Side-chain changes in a nanobody designed against a bacterial VOC family protein

Target sequence: MKNYDNYFLPVDNMEEAKRYYEEILGLKKKFDFSDKGMVAYNIGNEEPAIILKDKNKFENLKPTIWFEVEDVAIFYKEMLNNDIKFLSEPFKIGTGNAVEFEDPFGNRLGVTDYIK

Starting nanobody (VHH) sequence: DVQLQESGGGSVQAGGSLTLSCTASGLTIGSYIPGWYRQAPGKERELIATIYQSGSIYYKDSVQGRFIITRDNTGDNTKSTVTLQMNRLKPEDTAVYYCNTFHVIQFRETWGQGTRVTVSS

The predicted pose of the binder on its target:
Amino acid sequence: MKNYDNYFLPVDNMEEAKRYYEEILGLKKKFDFSDKGMVAYNIGNEEPAIILKDKNKFENLKPTIWFEVEDVAIFYKEMLNNDIKFLSEPFKIGTGNAVEFEDPFGNRLGVTDYIK
Amino acid sequence: DVQLQESGGGSVQAGGSLTLSCTASGLTIGSYIPGWYRQAPGKERELIATIYQSGSIYYKDSVQGRFIITRDNTGDNTKSTVTLQMNRLKPEDTAVYYCNTFHVIQFRETWGQGTRVTVSS
């Protein structure tokens, strides 16, 4: 594990959630793609953001913490030997590979790399 | 890199139909949300239809019931074609229509070059 990437939180109603995160928690938007079901908030001066995902636009959402790893394919192979429940095989994204899994306690995690 | 190719624009009389097509390559289905936007002269670009990752579909009220967005997943996983069937066209549908993809991990949009639709009364 290298660094945190982003933190994804599901929400039932994006407009209510935006009011809560902006007005109650006082967070500043990093980007707003509400029409695509995602809004991101800056956390201090750090690069990782809290990203809200709309439950009506995405399937099977859980709160998810993402990390950067050196190589997702290597991570995947090594962790299969340790009874990790991957949600899928690694898949390509524009910057590299990614995969999601659940720890033995039911928490959702994700790893991504930047290997083209 | 995502590549978009749009086709199907043109001129029609009011009440006519057109089909717009957008082929996206260089991505995996499920990693992006496709959409159609339009921009009428002197107006802001607006989202008119999209297919979310859940499979739910959005239509702007002014096109609901007349426009149909579909996605063809019968090819390999490196290409996707998104179609906008436009029926019962009205002069107010005259605009440049843009295909758009939003990458759900990189948080980036890619835009097509646009295709002009003109509806004559």

The site on the target comprises helical residues D35 and K36, strand residues N6, F8, F31, F33, M38, I51, W66 and E100, and two loop segments, N56 to E59 and F91 to T95. Numbering runs sequentially along each chain, without an antibody scheme. All structures and changes in binding described here are computed, not measured. Each step modifies the parent, the best design so far, and is carried forward only if it improves on it.

In step 1, the binder bearing V104L in CDR3 is predicted to underperform the parent. V104 rests against target F58, whereas the leucine variant cannot be placed reliably on the target. The longer side chain may fit poorly beside that ring.

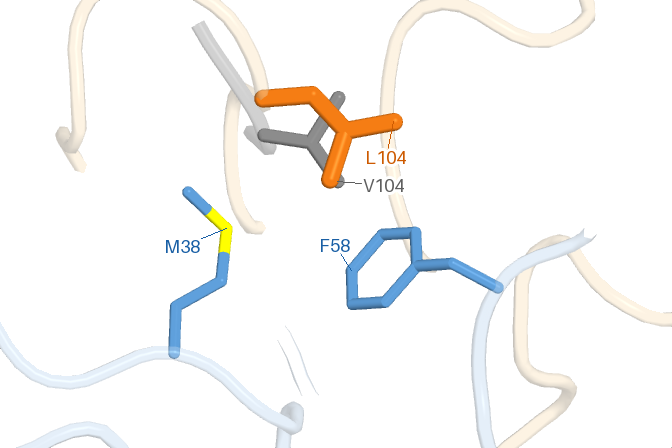
V104L with target M38 and F58, showing the old side chain in gray, the new one in orange and target residues in blue. Throughout, dashed lines are the polar contacts of just the one model drawn; some don't hold up in repeat predictions, and the text doesn't count them.

In step 2, the form with S56P in CDR2 and F102M in CDR3 performs worse than the parent in the model. S56 hydrogen-bonds to the backbone of target N56, and F102 lies against target F33, K36 and M38. Proline has no hydroxyl and methionine no ring, so either loss could matter. No dependable bound structure emerges.

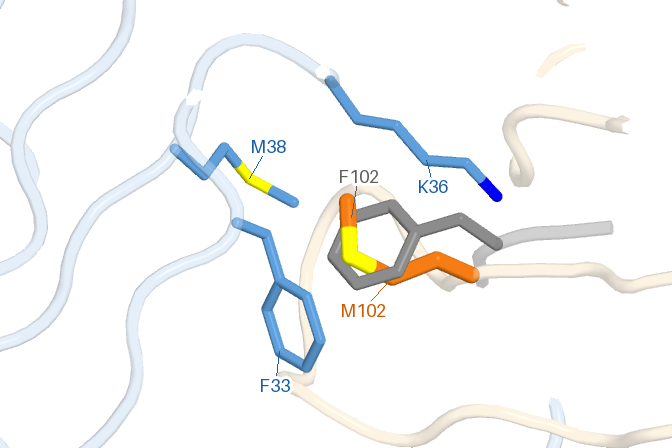
F102M with target F33, K36 and M38.

In step 3, adopting S56Y and F102L is expected to leave the target more weakly held. Tyrosine puts a bulky ring where serine reaches the target backbone, and leucine offers less flat surface than phenylalanine. The binding mode is again uncertain, and the two effects cannot be separated.

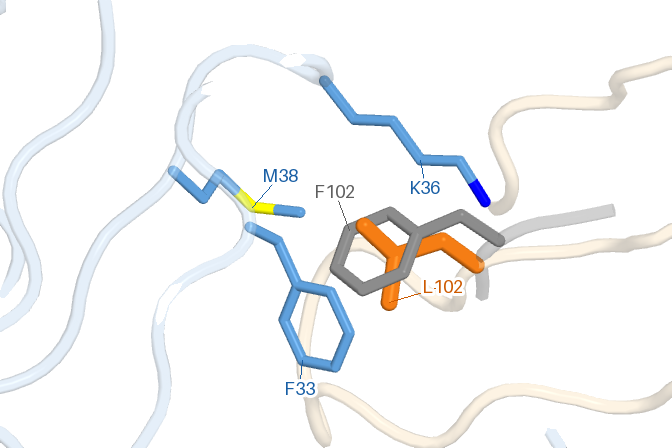
F102L with target F33, K36 and M38.

In step 4, Y52W in CDR2 with I105R in CDR3 is computed to be highly unfavorable for binding. Y52 contacts target K57 and hydrogen-bonds to the backbone of target D35, while I105 touches target I93. The variant has no well-defined placement. A larger ring at 52 or a charge beside the hydrophobic I93 could be responsible.

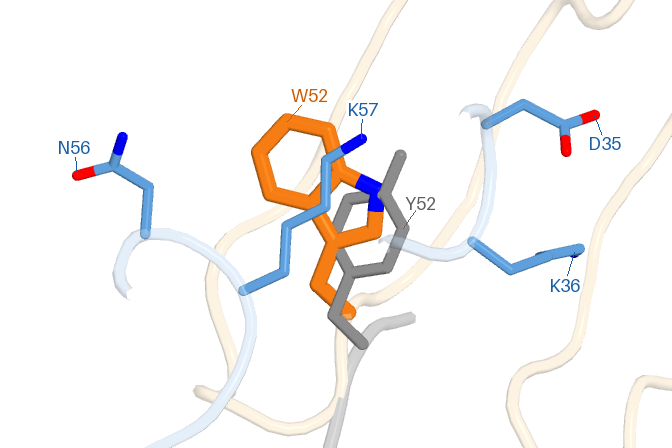
Y52W with target D35, K36, N56 and K57.

In step 5, the variant with Q106Y and F107N, both in CDR3, is predicted to engage the target far less strongly than the parent. Q106 lies along target G94 and T95, and F107 occupies a hydrophobic patch formed by target F8, F31, M38 and I51. Asparagine seems a poor match for that patch, but the tyrosine may also contribute, and the new contacts are unresolved.

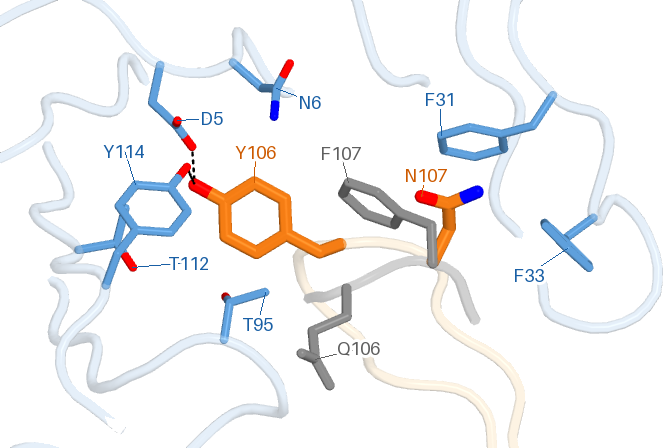
F107N and Q106Y with target D5, N6, F31, F33, T95, T112 and Y114.

In step 6, with Y52R in place, modelled binding is much weaker than for the parent. No reliable complex is obtained. Arginine removes the ring that lies against target K57 and brings a positive charge near that lysine, either of which could be costly.

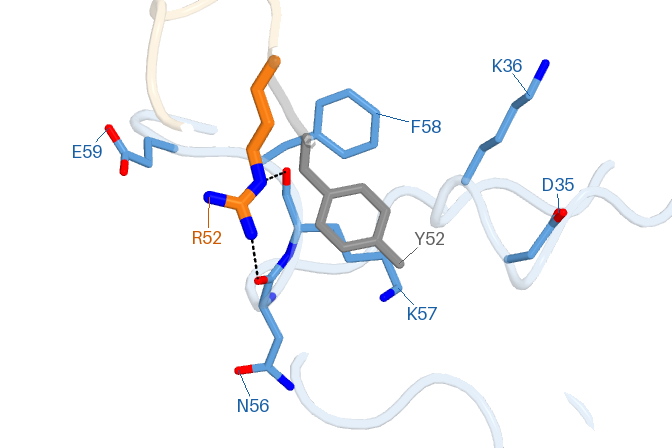
Y52R with target D35, K36, N56, K57, F58 and E59.

In step 7, the binder bearing Q53I in CDR2 and Q106E in CDR3 is predicted to outperform the parent. I53 keeps the main-chain hydrogen bond to target K57 and the contact with target F58, now offering that ring a nonpolar side chain. E106 gains a hydrogen bond to the backbone of target G94 but no longer touches T95, and binder I33 loses its contact with target F58. Either change could supply the gain, and both pass into the new parent.

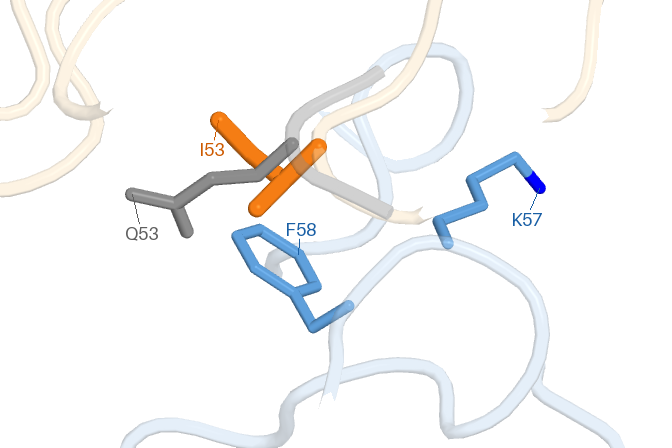
Q53I with target K57 and F58.

In step 8, the form with G35S in CDR1 and F102K performs far worse than the parent in the calculation. Binder G35 only grazes target K36, whereas F102 lies against it and against target F33 and M38. Lysine would put a like charge beside K36 and a polar tip among hydrophobic groups. This remains an inference, since serine is added too and the variant's position is uncertain.

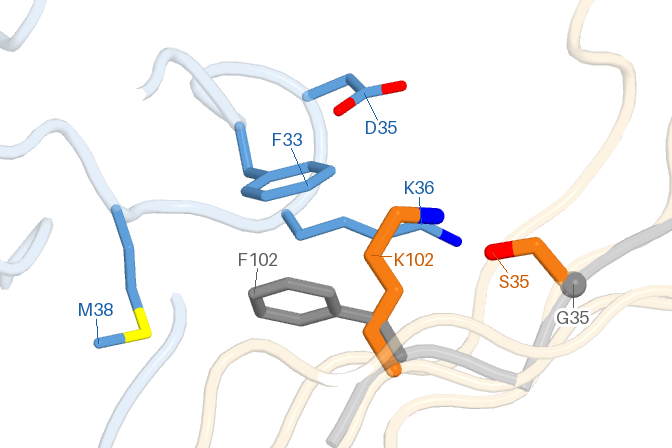
F102K and G35S, laid onto the earlier design's pose, with target F33, D35, K36 and M38.

In step 9, should Y52H be adopted, the target is expected to be held much more weakly. In the current parent, the steady contact of Y52 is with target K57, and histidine keeps it. The contacts thus leave the loss unexplained, although the smaller, more polar ring may cover the lysine less well.

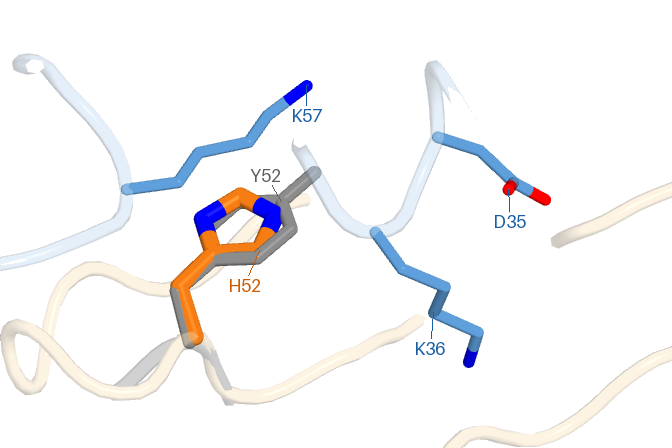
Y52H with target D35, K36 and K57.

In step 10, F107I is predicted to be about neutral for binding. Isoleucine retains target F31 and M38, gives up F8 and I51, and picks up F33. This patch apparently accepts an aliphatic side chain as well as an aromatic one. The parent keeps F107.

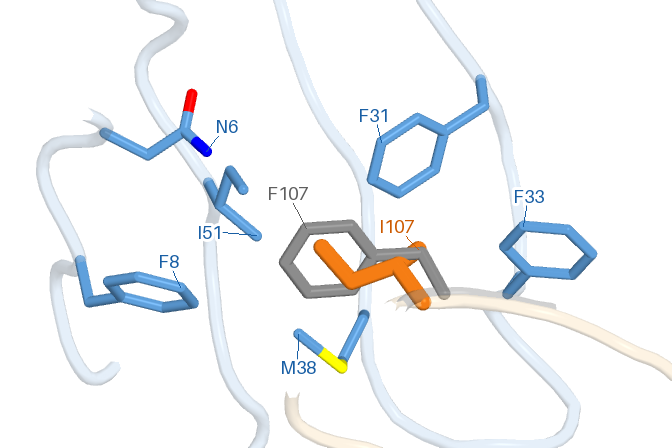
F107I with target N6, F8, F31, F33, M38 and I51.

In step 11, the T28N variant, altered in CDR1, engages the target about as strongly as the parent in the model. T28 only brushes target K92 and asparagine makes no lasting contact, so little seems to be at stake in this parent. T28 is retained.

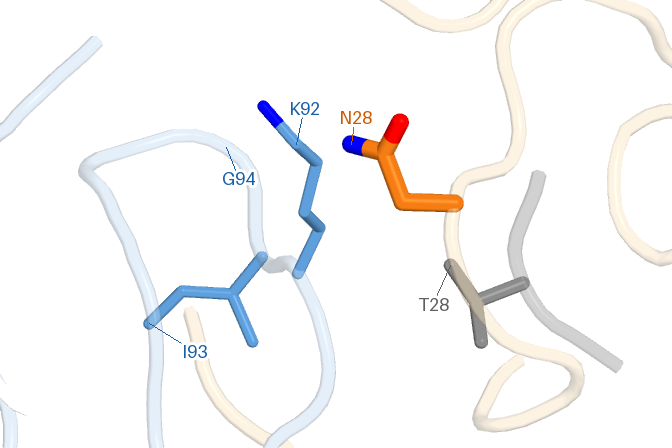
T28N with target K92, I93 and G94.

In step 12, with T28S and I53S in place, predicted binding is weaker than for the parent. S28 has no stable contact. S53 preserves the main-chain bond to target K57 and still touches F58, which binder I33 also reaches again. Since losing the T28 contact cost little in step 11, reduced nonpolar surface at 53 is the likelier cause, though it is not isolated.

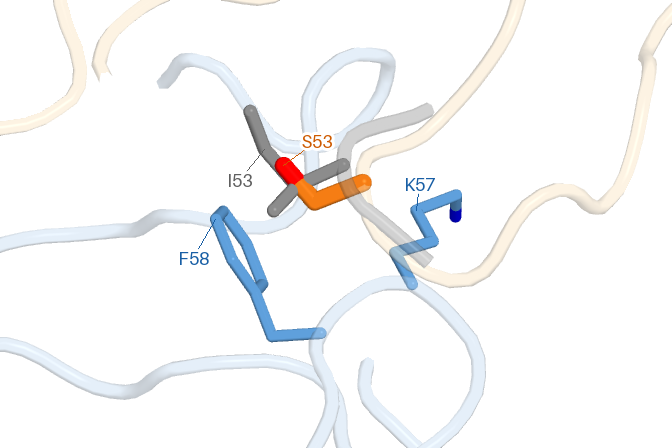
I53S with target K57 and F58.

In step 13, the binder bearing I105Y is computed to outperform the parent. Isoleucine reaches only target I93, whereas tyrosine also meets target W66 and F91, probably because its broad ring can span this largely aromatic cluster. Binder T28 also gains a contact with target F91 and a hydrogen bond to the backbone of K92. Y105 joins I53 and E106 in the new parent.

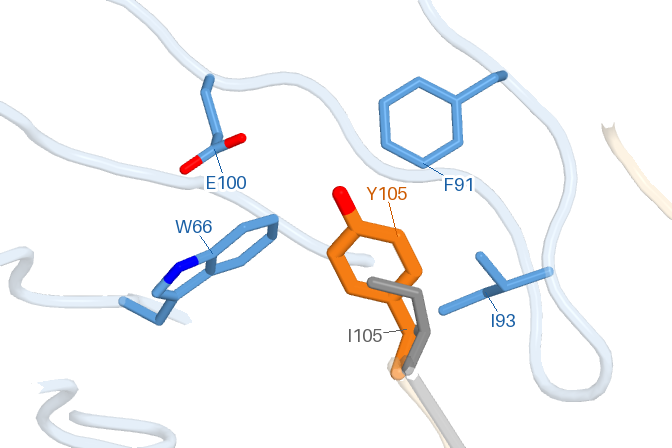
I105Y with target W66, F91, I93 and E100.

In step 14, the form with I33W in CDR1 and E106T is predicted to perform far worse than the parent. Binder I33 sits against target K36, where tryptophan may be too large, and threonine may be too short to reach the target G94 backbone as glutamate does. With no trustworthy placement of the variant, neither explanation can be checked.

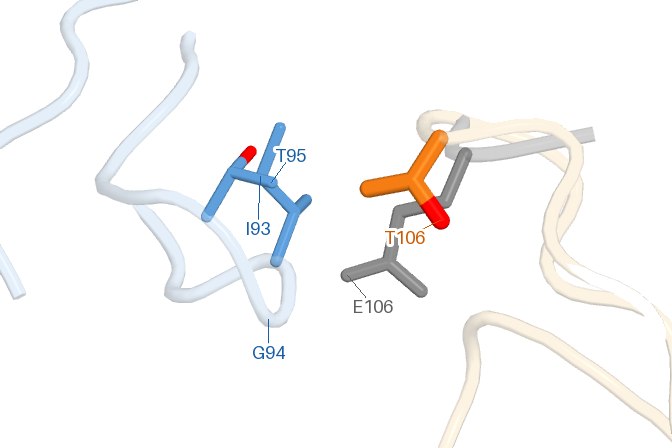
E106T with target I93, G94 and T95.

In step 15, adopting F102Y and Y105F is expected to loosen the hold on the target. Position 102 still contacts target F33, K36 and M38, and position 105 still contacts target W66, F91 and I93. These unchanged contacts do not show whether adding one hydroxyl or removing the other is responsible.

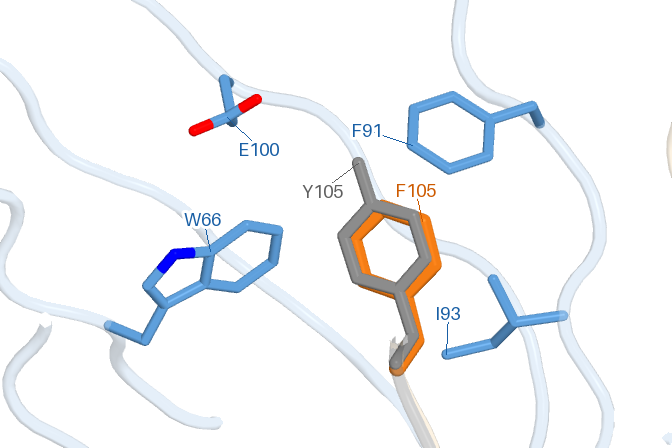
Y105F with target W66, F91, I93 and E100.

In step 16, P34A in CDR1 is unfavorable for modelled binding. Proline makes marginal contact with target K36 and alanine makes no steady contact. Elsewhere, binder Y37 gains a hydrogen bond and binder E109 a salt bridge to target K36, and binder H103 meets target I93. These additions do not account for a decline, which may instead reflect the loss of proline's backbone constraint.

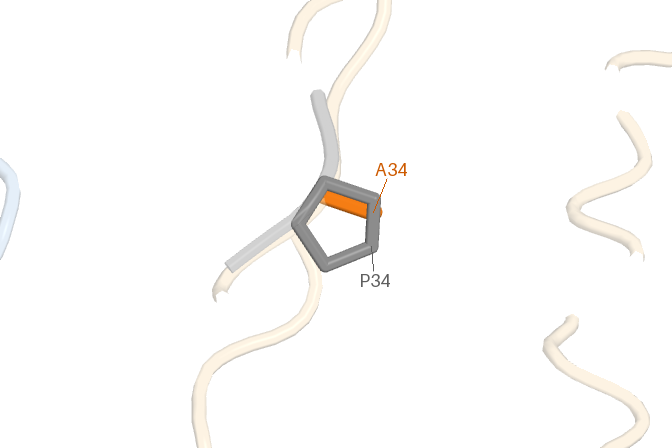
P34A, with no target residue close enough to be drawn.

In step 17, the Y52E variant is predicted to engage the target far less strongly than the parent. Glutamate still touches target K57, but binder I53 and S54 lose their main-chain bonds to it, and S54 loses its bond to the target N56 backbone. Binder H103 gains target I93, while binder E109 approaches the like-charged target D35. The tyrosine seems to help seat CDR2 in a way that a charge complementary to lysine cannot.

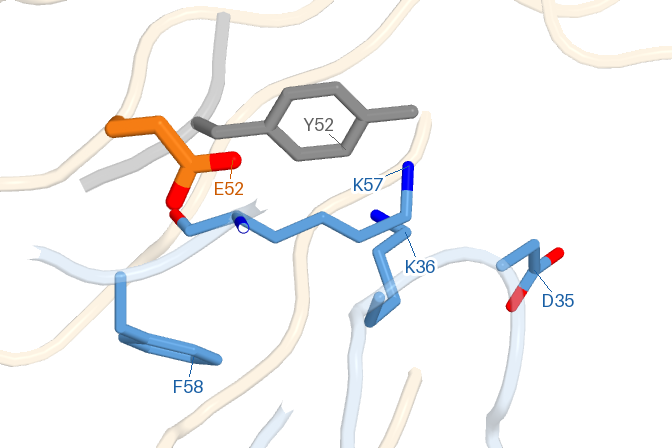
Y52E with target D35, K36, K57 and F58.

In step 18, with Y52D in place, computed binding is much weaker than for the parent. Aspartate also contacts target K57, yet the bonds from binder I53 to target K57 and from binder S54 to target N56 disappear, as does the contact of binder T28 with target F91. Binder Y37 and S54 gain contacts with target K36 and E59, respectively, but CDR2 again appears less well seated.

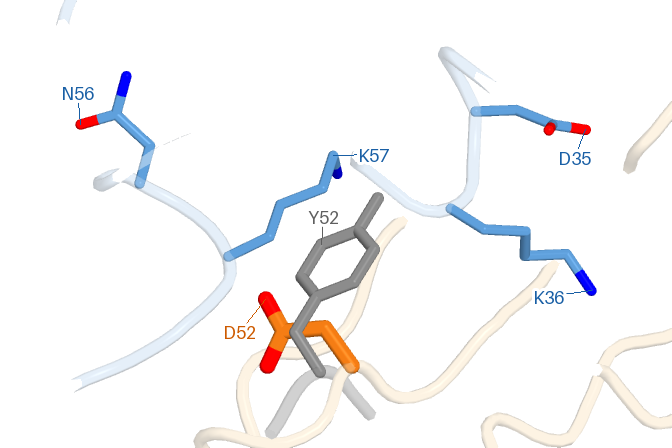
Y52D with target D35, K36, N56 and K57.

In step 19, the binder bearing I53Y is predicted to fall far short of the parent. Tyrosine keeps the main-chain bond to target K57 and the contact with F58. Binder Y52 even regains its bond to the target D35 backbone, and binder V104 reaches target M38. The contacts do not explain the loss, though the ring may be too bulky here.

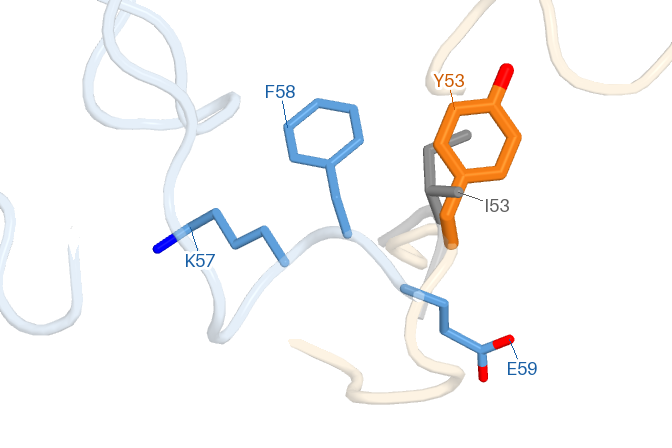
I53Y with target K57, F58 and E59.

The best design overall is that of step 13, carrying Q53I, I105Y and Q106E. It is predicted to bind far better than the starting nanobody, with moderate confidence in the modelled interface.

Final sequence: DVQLQESGGGSVQAGGSLTLSCTASGLTIGSYIPGWYRQAPGKERELIATIYISGSIYYKDSVQGRFIITRDNTGDNTKSTVTLQMNRLKPEDTAVYYCNTFHVYEFRETWGQGTRVTVSS

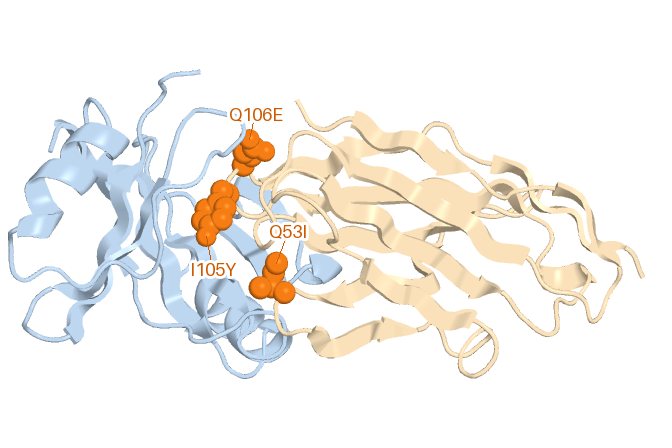
The final complex, with the target in pale blue, the binder in pale orange and side chains that differ from the start as orange spheres.

Against this target, the predictions favor a CDR2 that hydrogen-bonds to the backbone of target N56 and K57 through binder residues 53, 54 and 56. They favor tyrosine at binder position 52, where every replacement tried alone is very costly, and a medium-sized nonpolar side chain at 53 beside target F58. In CDR3 they favor phenylalanine at 102 against target F33, K36 and M38, valine at 104 against F58, tyrosine at 105 across W66, F91 and I93, and phenylalanine or isoleucine at 107 against F31 and M38. Glutamate at 106 suits the target G94 backbone, although the evidence for 102 and 106 comes only from paired changes.

The predictions argue against charged side chains or histidine at binder position 52, tyrosine at 53, leucine at 104 and alanine in place of P34. Less certainly, they disfavor charged or small polar residues at the hydrophobic contacts made by 102, 105 and 107. Additional hydrogen bonds or salt bridges do not by themselves ensure stronger predicted binding.